Client: My target is a helix-turn-helix transcriptional regulator from Bacillaceae, possibly just one domain of it: MVHYEPSSFHLIREIKRMMTEKEYYFLLRRKKKITHIEIAKHIGCSQSLISRYERGNSDMSKIKIEKYRSYIDQK

My starting binder is this nanobody: QVKLQESGGGLVQPGGSLRLSCASSVPNTIFYVMGWYRQAPGKQRELVAGINRYGTTFYADSVKGRFTISRDDAKNTVFLQMNSLTTEDTAVYYCNALRITPGGFTFYWGQGTQVTVSS

Co-folded model of the target and the binder:
Amino acid sequence: MVHYEPSSFHLIREIKRMMTEKEYYFLLRRKKKITHIEIAKHIGCSQSLISRYERGNSDMSKIKIEKYRSYIDQK
Amino acid sequence: QVKLQESGGGLVQPGGSLRLSCASSVPNTIFYVMGWYRQAPGKQRELVAGINRYGTTFYADSVKGRFTISRDDAKNTVFLQMNSLTTEDTAVYYCNALRITPGGFTFYWGQGTQVTVSS
């Protein structure tokens, strides 16, 4: 029955090395319940760009990636 | 619902080998990452080895070159081959898996299997 023991954030950090940076932040964004709408508003882009970026179907500028990751980290 | 069941633990002499198995009640392919953790008495649990759904592996420094993680998705099983065992490998070994769904994500744990390395 145990879903998140110990803390799921701790476990995500432990498995980070088995993931790409993109996969890691995809998991962390979802764990923190940050929507595409919310993060697109923060970095000044469309939510479809965030979706395509996360799926590997489009890239984002280095600056947008930095804002995306920073927002998820601080939240 | 989702159940992970470990097997293959036991008593072994130093220098010996054991192969742990973790059977999943659901297809392995639903998990992003599967792996093995261990906990010795009085110590914190530690990640021993992991494997993602693309076959990329991770090993703790203390087990590199001695342990091998693998998966058999046709049998819904993940394995840990443990060679050249030492007394420092004595612990309860836990199978673990991560599943991600639109509603969130879940780590699943087995009940553990005891590995004892002793003369």

Where does it sit?

Consultant: On a mostly helical surface. Numbering each chain sequentially, the binder's CDR3 lies against target S8, L11, I12, I15, L27, R30 and K31. CDR1 and CDR2 gather around target M18, while framework residues meet target P6, L11 and E14. All structures and outcomes here are model predictions, untested by experiment. Each variant is compared with the parent, the best design so far.

Client: I'm deciding whether to order the F105->N, T106->K variant. Does it bind better or worse than the parent?

Consultant: Worse; predicted binding drops. In CDR3, F105 rests against target S8, I12 and K31, while T106 has no lasting contact. The variant cannot be placed reliably. Trading a ring for a small polar group may cost packing, but the lysine could also contribute.

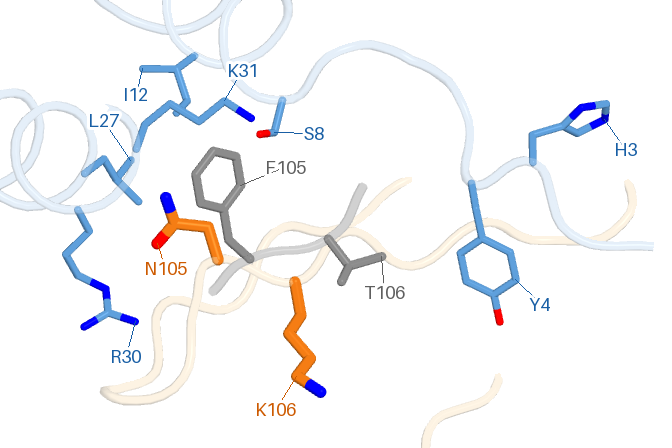
F105->N and T106->K near target S8, I12 and K31, with old side chains gray, new ones orange and target residues blue. The close-ups each come from a single predicted structure, whose polar contacts are dashed; the text goes by what most predictions agree on, which may be fewer bonds.

Client: How does binding shift, if at all, with F58->V, P102->Y and F105->W?

Consultant: It shifts downward in the model. F58 in CDR2 covers target R17 and M18, and the backbone of P102 hydrogen-bonds to target R30. Shrinking the first while enlarging 102 and 105 leaves no dependable pose, so the cause stays open.

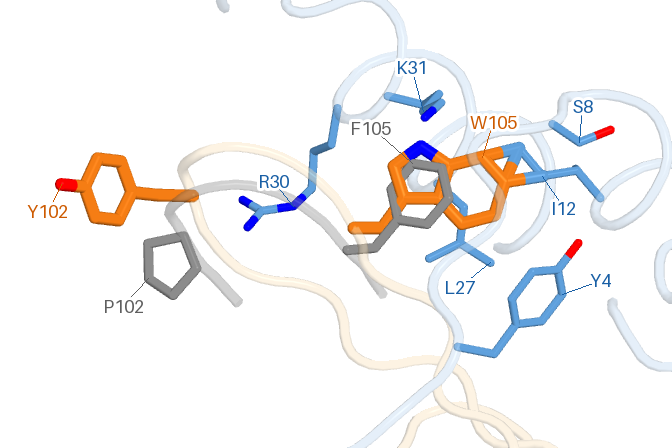
F105->W and P102->Y near target I12, L27, R30 and K31.

Client: In which direction does G50->S push binding?

Consultant: Downward, by prediction. G50 in CDR2 only grazes target M18, and with serine the placement becomes uncertain. There may be no room for even a small polar side chain.

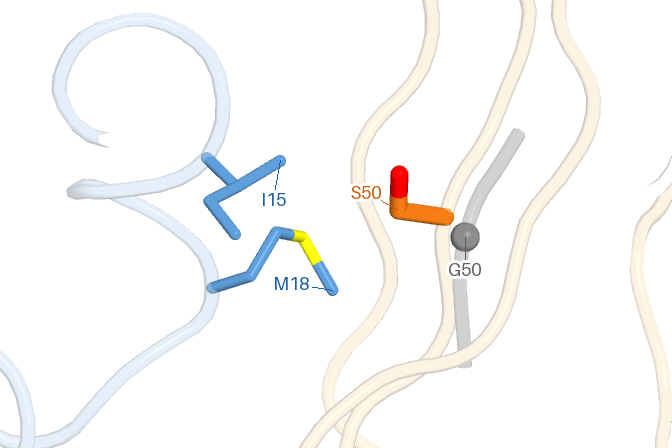
G50->S beside target I15 and M18.

Client: Does F58->R reduce affinity?

Consultant: Yes, predicted affinity seems to decrease, and no clear pose emerges. Arginine replaces the ring lying on target R17 and M18, so repulsion from R17 is a plausible reason.

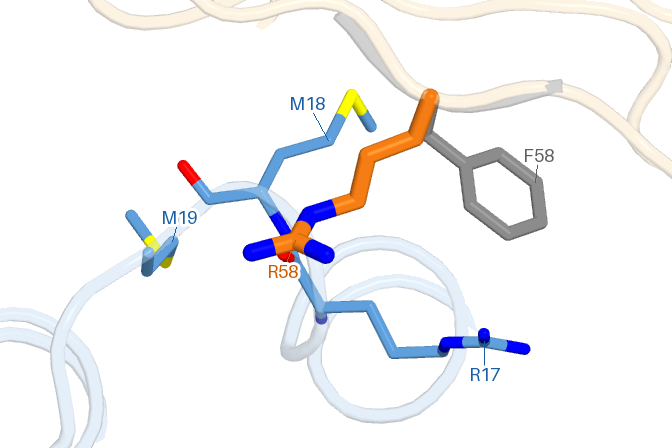
F58->R, laid onto the parent's pose, near target R17 and M18.

Client: Does N52->M tend to improve or spoil binding?

Consultant: It tends to spoil it in the predictions. N52 in CDR2 hydrogen-bonds to the backbone of target M18. Methionine's side chain cannot replace that bond, which may be why the pose becomes unreliable.

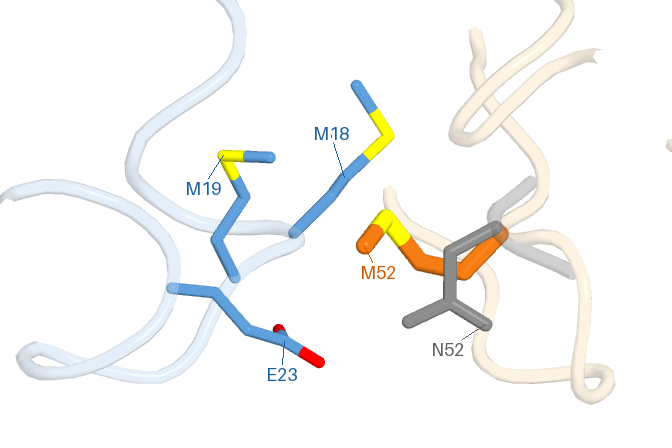
N52->M, laid onto the parent's pose, near target M18 and M19.

Client: Is the N52->I, F58->I variant a stronger binder?

Consultant: No, it is predicted to be weaker, again without a trustworthy pose. Isoleucine also lacks the amide that bonds to target M18, though the branched replacement for F58 may share the blame.

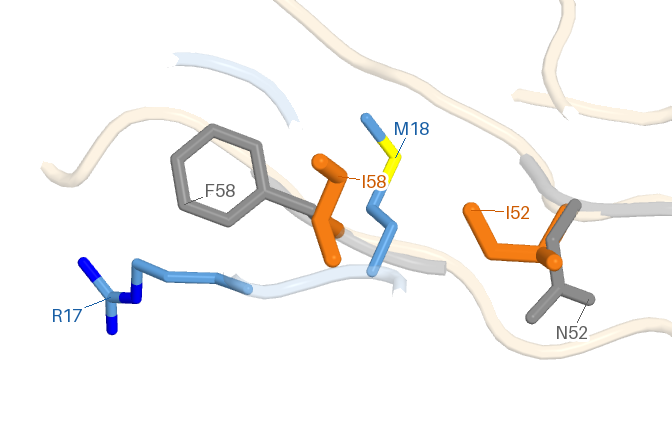
F58->I and N52->I, laid onto the parent's pose, near target R17 and M18.

Client: Would F58->Q with I100->V bind better or worse?

Consultant: Better; predicted binding improves, and this becomes the parent. Q58 still lies on target R17 and M18, so that contact needs no ring. Glutamine is uncharged and unbranched near the backbone, which may suit the spot. In CDR3, V100 keeps isoleucine's contact with target L27 and adds F26. Either change could drive the gain.

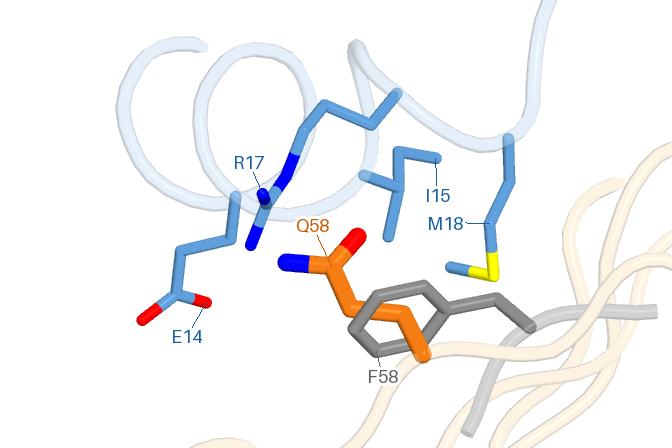
F58->Q among target E14, R17 and M18.

Client: How does binding shift with V100->I, G104->D and F105->Y?

Consultant: It shifts upward in the model, and all three carry forward. G104 merely brushes target R30, whereas D104 forms a salt bridge with it. The restored I100 touches target E23 and L27, and position 105 moves from target I12, L27 and K31 to L27 and R30. Binder L98 gains contact with L27, while P102 loses its backbone bond to R30. The charge pairing is an attractive explanation, but it isn't isolated.

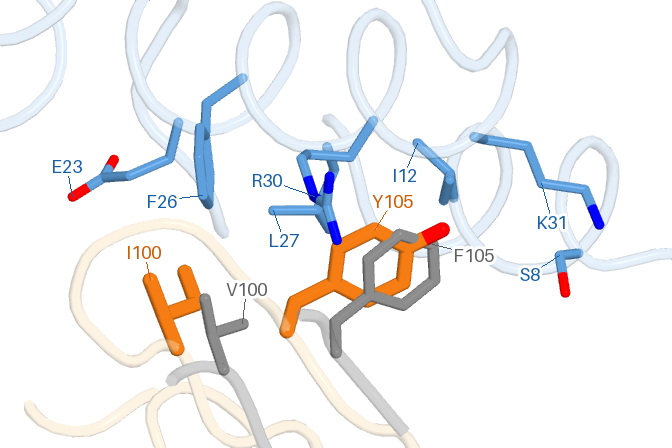
F105->Y and V100->I near target E23, L27, R30 and K31.

Client: Which way do I51->V, G103->P and Y105->L push binding?

Consultant: Sharply downward, by prediction. Locally little differs: 51 still skims target M18, the backbone at 103 still bonds to R30, and L105 still meets L27 and R30. However, binder D104 loses its salt bridge, I100 leaves target E23, and F107 leaves I15. New contacts from binder Y37 to E14 and F107 to S8 don't compensate. Rigid proline or the missing ring may reshape CDR3.

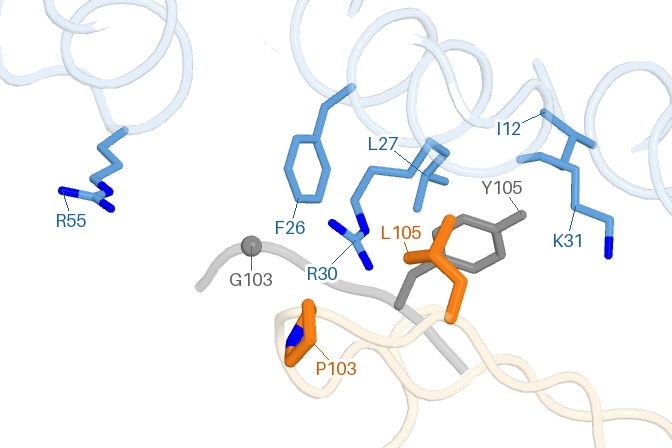
Y105->L and G103->P near target L27, R30 and R55.

Client: Does Y32->K reduce affinity?

Consultant: No, predicted affinity seems to increase, and K32 joins the parent. Y32 in CDR1 lies on target M19 and E23 and hydrogen-bonds to E23. Lysine still rests against that glutamate but makes a salt bridge, probably a better match for its negative charge. Binder N52 also gains packing on target M18, and P102 on R55.

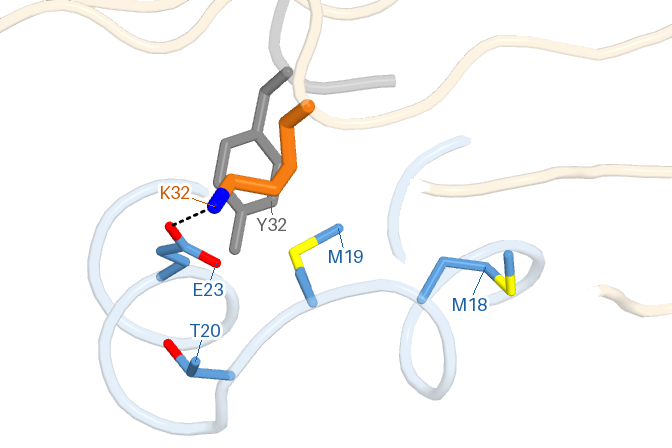
Y32->K beside target M19 and E23.

Client: Do L98->F and D104->Y tend to improve or spoil binding?

Consultant: They tend to spoil predicted binding badly. In CDR3, F98 extends leucine's contact with target L27 to I15 and M19, but Y104 gives up the R30 salt bridge and hardly reaches target F26. Lost charge pairing, crowding at 98, or both could be responsible.

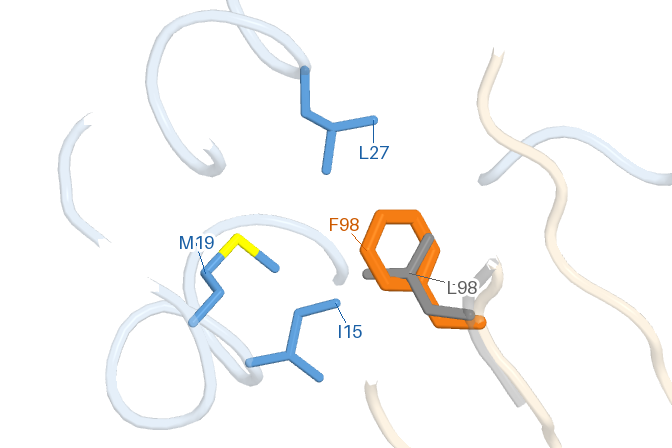
L98->F among target I15, M19 and L27.

Client: Is the T29->S, T57->I variant a stronger binder?

Consultant: No, it is expected to bind about as well, so the parent stays. Position 29 in CDR1 has no consistent target contact, and 57 in CDR2 only skirts target M18 with either side chain. Binder Q58 loses its packing on M18, at little apparent cost.

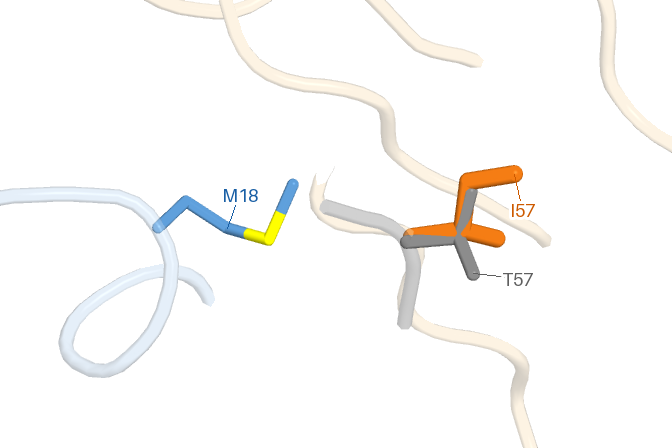
T57->I near target M18.

Client: Would L98->F with F107->L bind better or worse?

Consultant: Much worse; predicted binding drops steeply. F107 in CDR3 covers target L11, I12 and I15, and the smaller leucine holds none of them. F98 adds I15 to its L27 contact, and binder Y105 gains target F26, without making up the loss. Both variants with F98 fare very poorly, though neither isolates it.

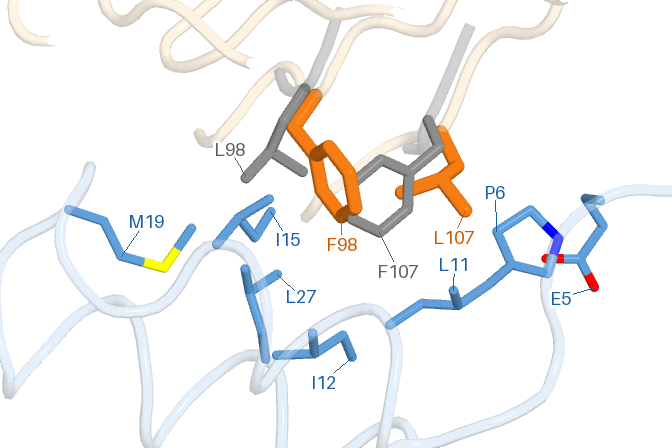
L98->F and F107->L near target L11, I12, I15 and L27.

Client: How does binding shift with I100->L and Y105->F?

Consultant: It shifts downward in the model. L100 touches target E23, F26 and L27, as isoleucine does in the parent, and F105 keeps L27 and R30 while adding F26. The contacts don't explain the drop; isoleucine's shape or tyrosine's hydroxyl may matter.

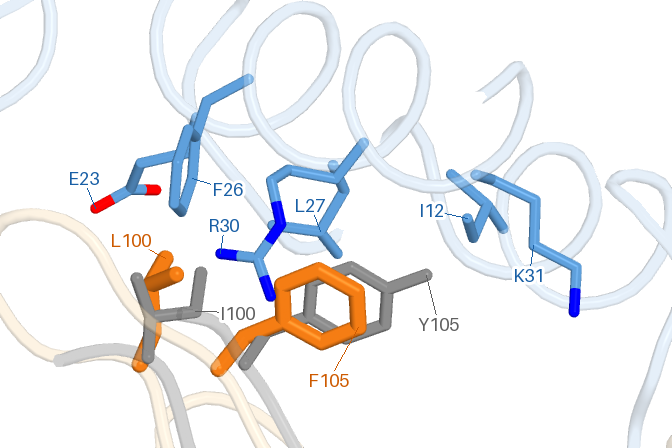
Y105->F and I100->L near target E23, F26, L27 and R30.

Client: In which direction do T101->I and F107->L push binding?

Consultant: Downward, by prediction. Position 101 stays at the fringe of target F26, while L107 abandons L11, I12 and I15 for P6. Binder W109 loses target L11, and Q58 loses a hydrogen bond to the E14 backbone, although T57 gains a backbone bond to R17. Leucine at 107 again fails to cover the hydrophobic patch, suggesting that it needs the ring.

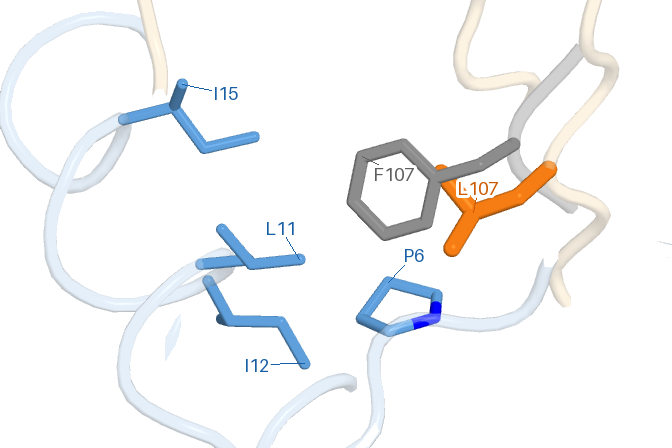
F107->L near target P6, L11, I12 and I15.

Client: Does T29->S alone reduce affinity?

Consultant: No, predicted affinity seems steady, and the parent is kept. Neither side chain settles against the target, so losing a methyl group presumably matters little.

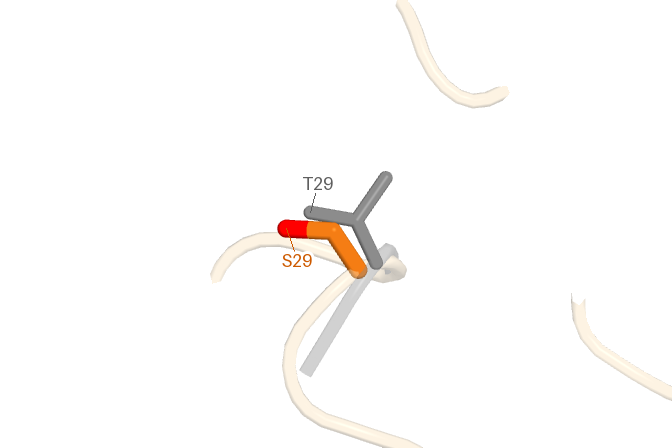
T29->S, with no target residue close enough to draw.

Client: Do Y54->D and G103->D tend to improve or spoil binding?

Consultant: They tend to improve predicted binding, and both are kept. In CDR3, G103 offers a backbone hydrogen bond to target R30, whereas D103 forms a salt bridge with target R55. Position 54 in CDR2 has no stable contact before or after, so D103 is the likelier contributor, though they are only assessed together.

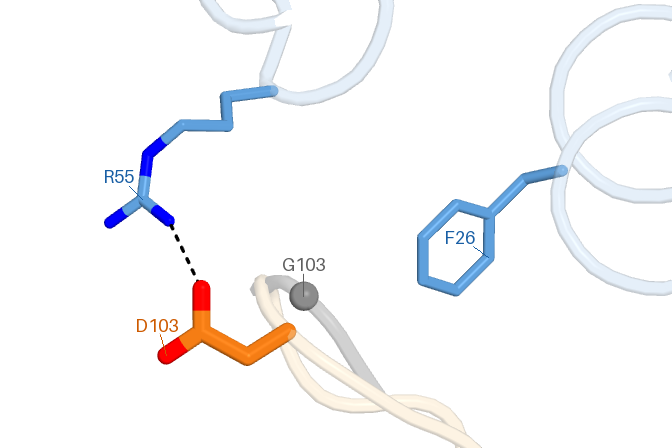
G103->D near target F26 and R55.

Client: Is the I100->P variant a stronger binder?

Consultant: No, it is predicted to be far weaker. Proline keeps target E23 and L27 but loses F26. Binder D104 also loses its salt bridge to R30, Y105 leaves L27, and F107 leaves L11. Fresh contacts from binder L47 to E14 and I15, and from P102 to F26, don't rescue it. Proline's constrained backbone probably distorts CDR3.

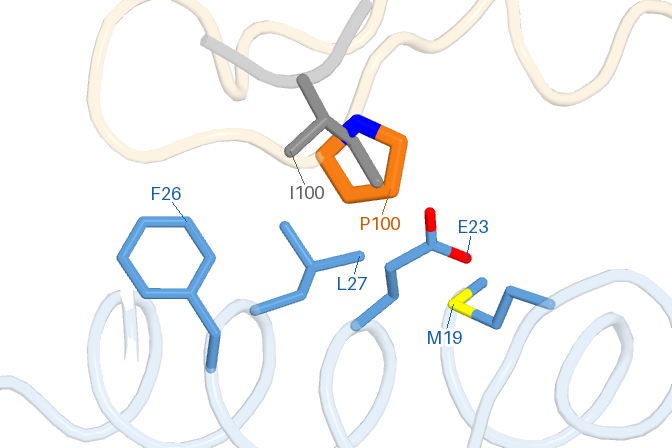
I100->P near target E23, F26 and L27.

Client: Which design comes out best overall?

Consultant: The one carrying Y32->K, Y54->D, F58->Q, G103->D, G104->D and F105->Y. It is predicted to bind far better than the start, with a confidently modelled interface.

Its sequence is: QVKLQESGGGLVQPGGSLRLSCASSVPNTIFKVMGWYRQAPGKQRELVAGINRDGTTQYADSVKGRFTISRDDAKNTVFLQMNSLTTEDTAVYYCNALRITPDDYTFYWGQGTQVTVSS

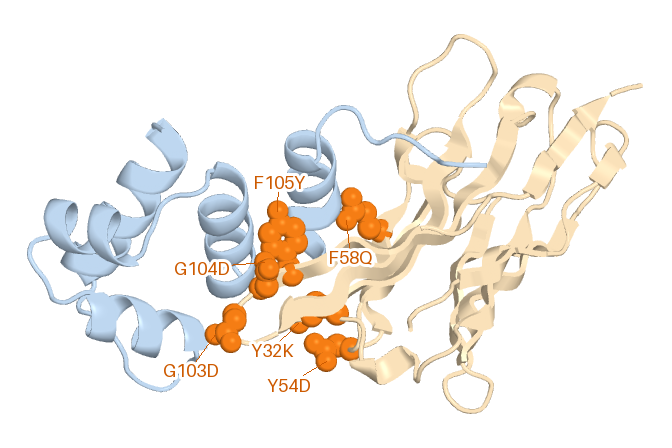
The whole final complex, with the target pale blue, the binder pale orange and side chains that differ from the start as orange spheres.

Client: So what does this target want from a binder?

Consultant: The predictions favor a hydrophobic center bordered by matched charges. Binder F107 covers target L11, I12 and I15, supported by V33 on I15 and by Y37 and W109 on L11. Aliphatic L98 and I100, with aromatic Y105, gather on target L27. Around them, the predictions favor lysine at 32 for target E23, aspartate at 104 for R30, and aspartate at 103 for R55. Beside target M18, they favor glycine at 50 and neutral amides at 52 and 58, which bond to the backbones of M18 and E14 respectively.

They argue against proline at 100, arginine at 58 and hydrophobic replacements at 52. On evidence from combined changes, they also disfavor enlarging 98, removing the charge at 104, and losing the rings at 105 or 107. Touching more target residues is no sure gain, especially when a salt bridge or the central packing goes with it.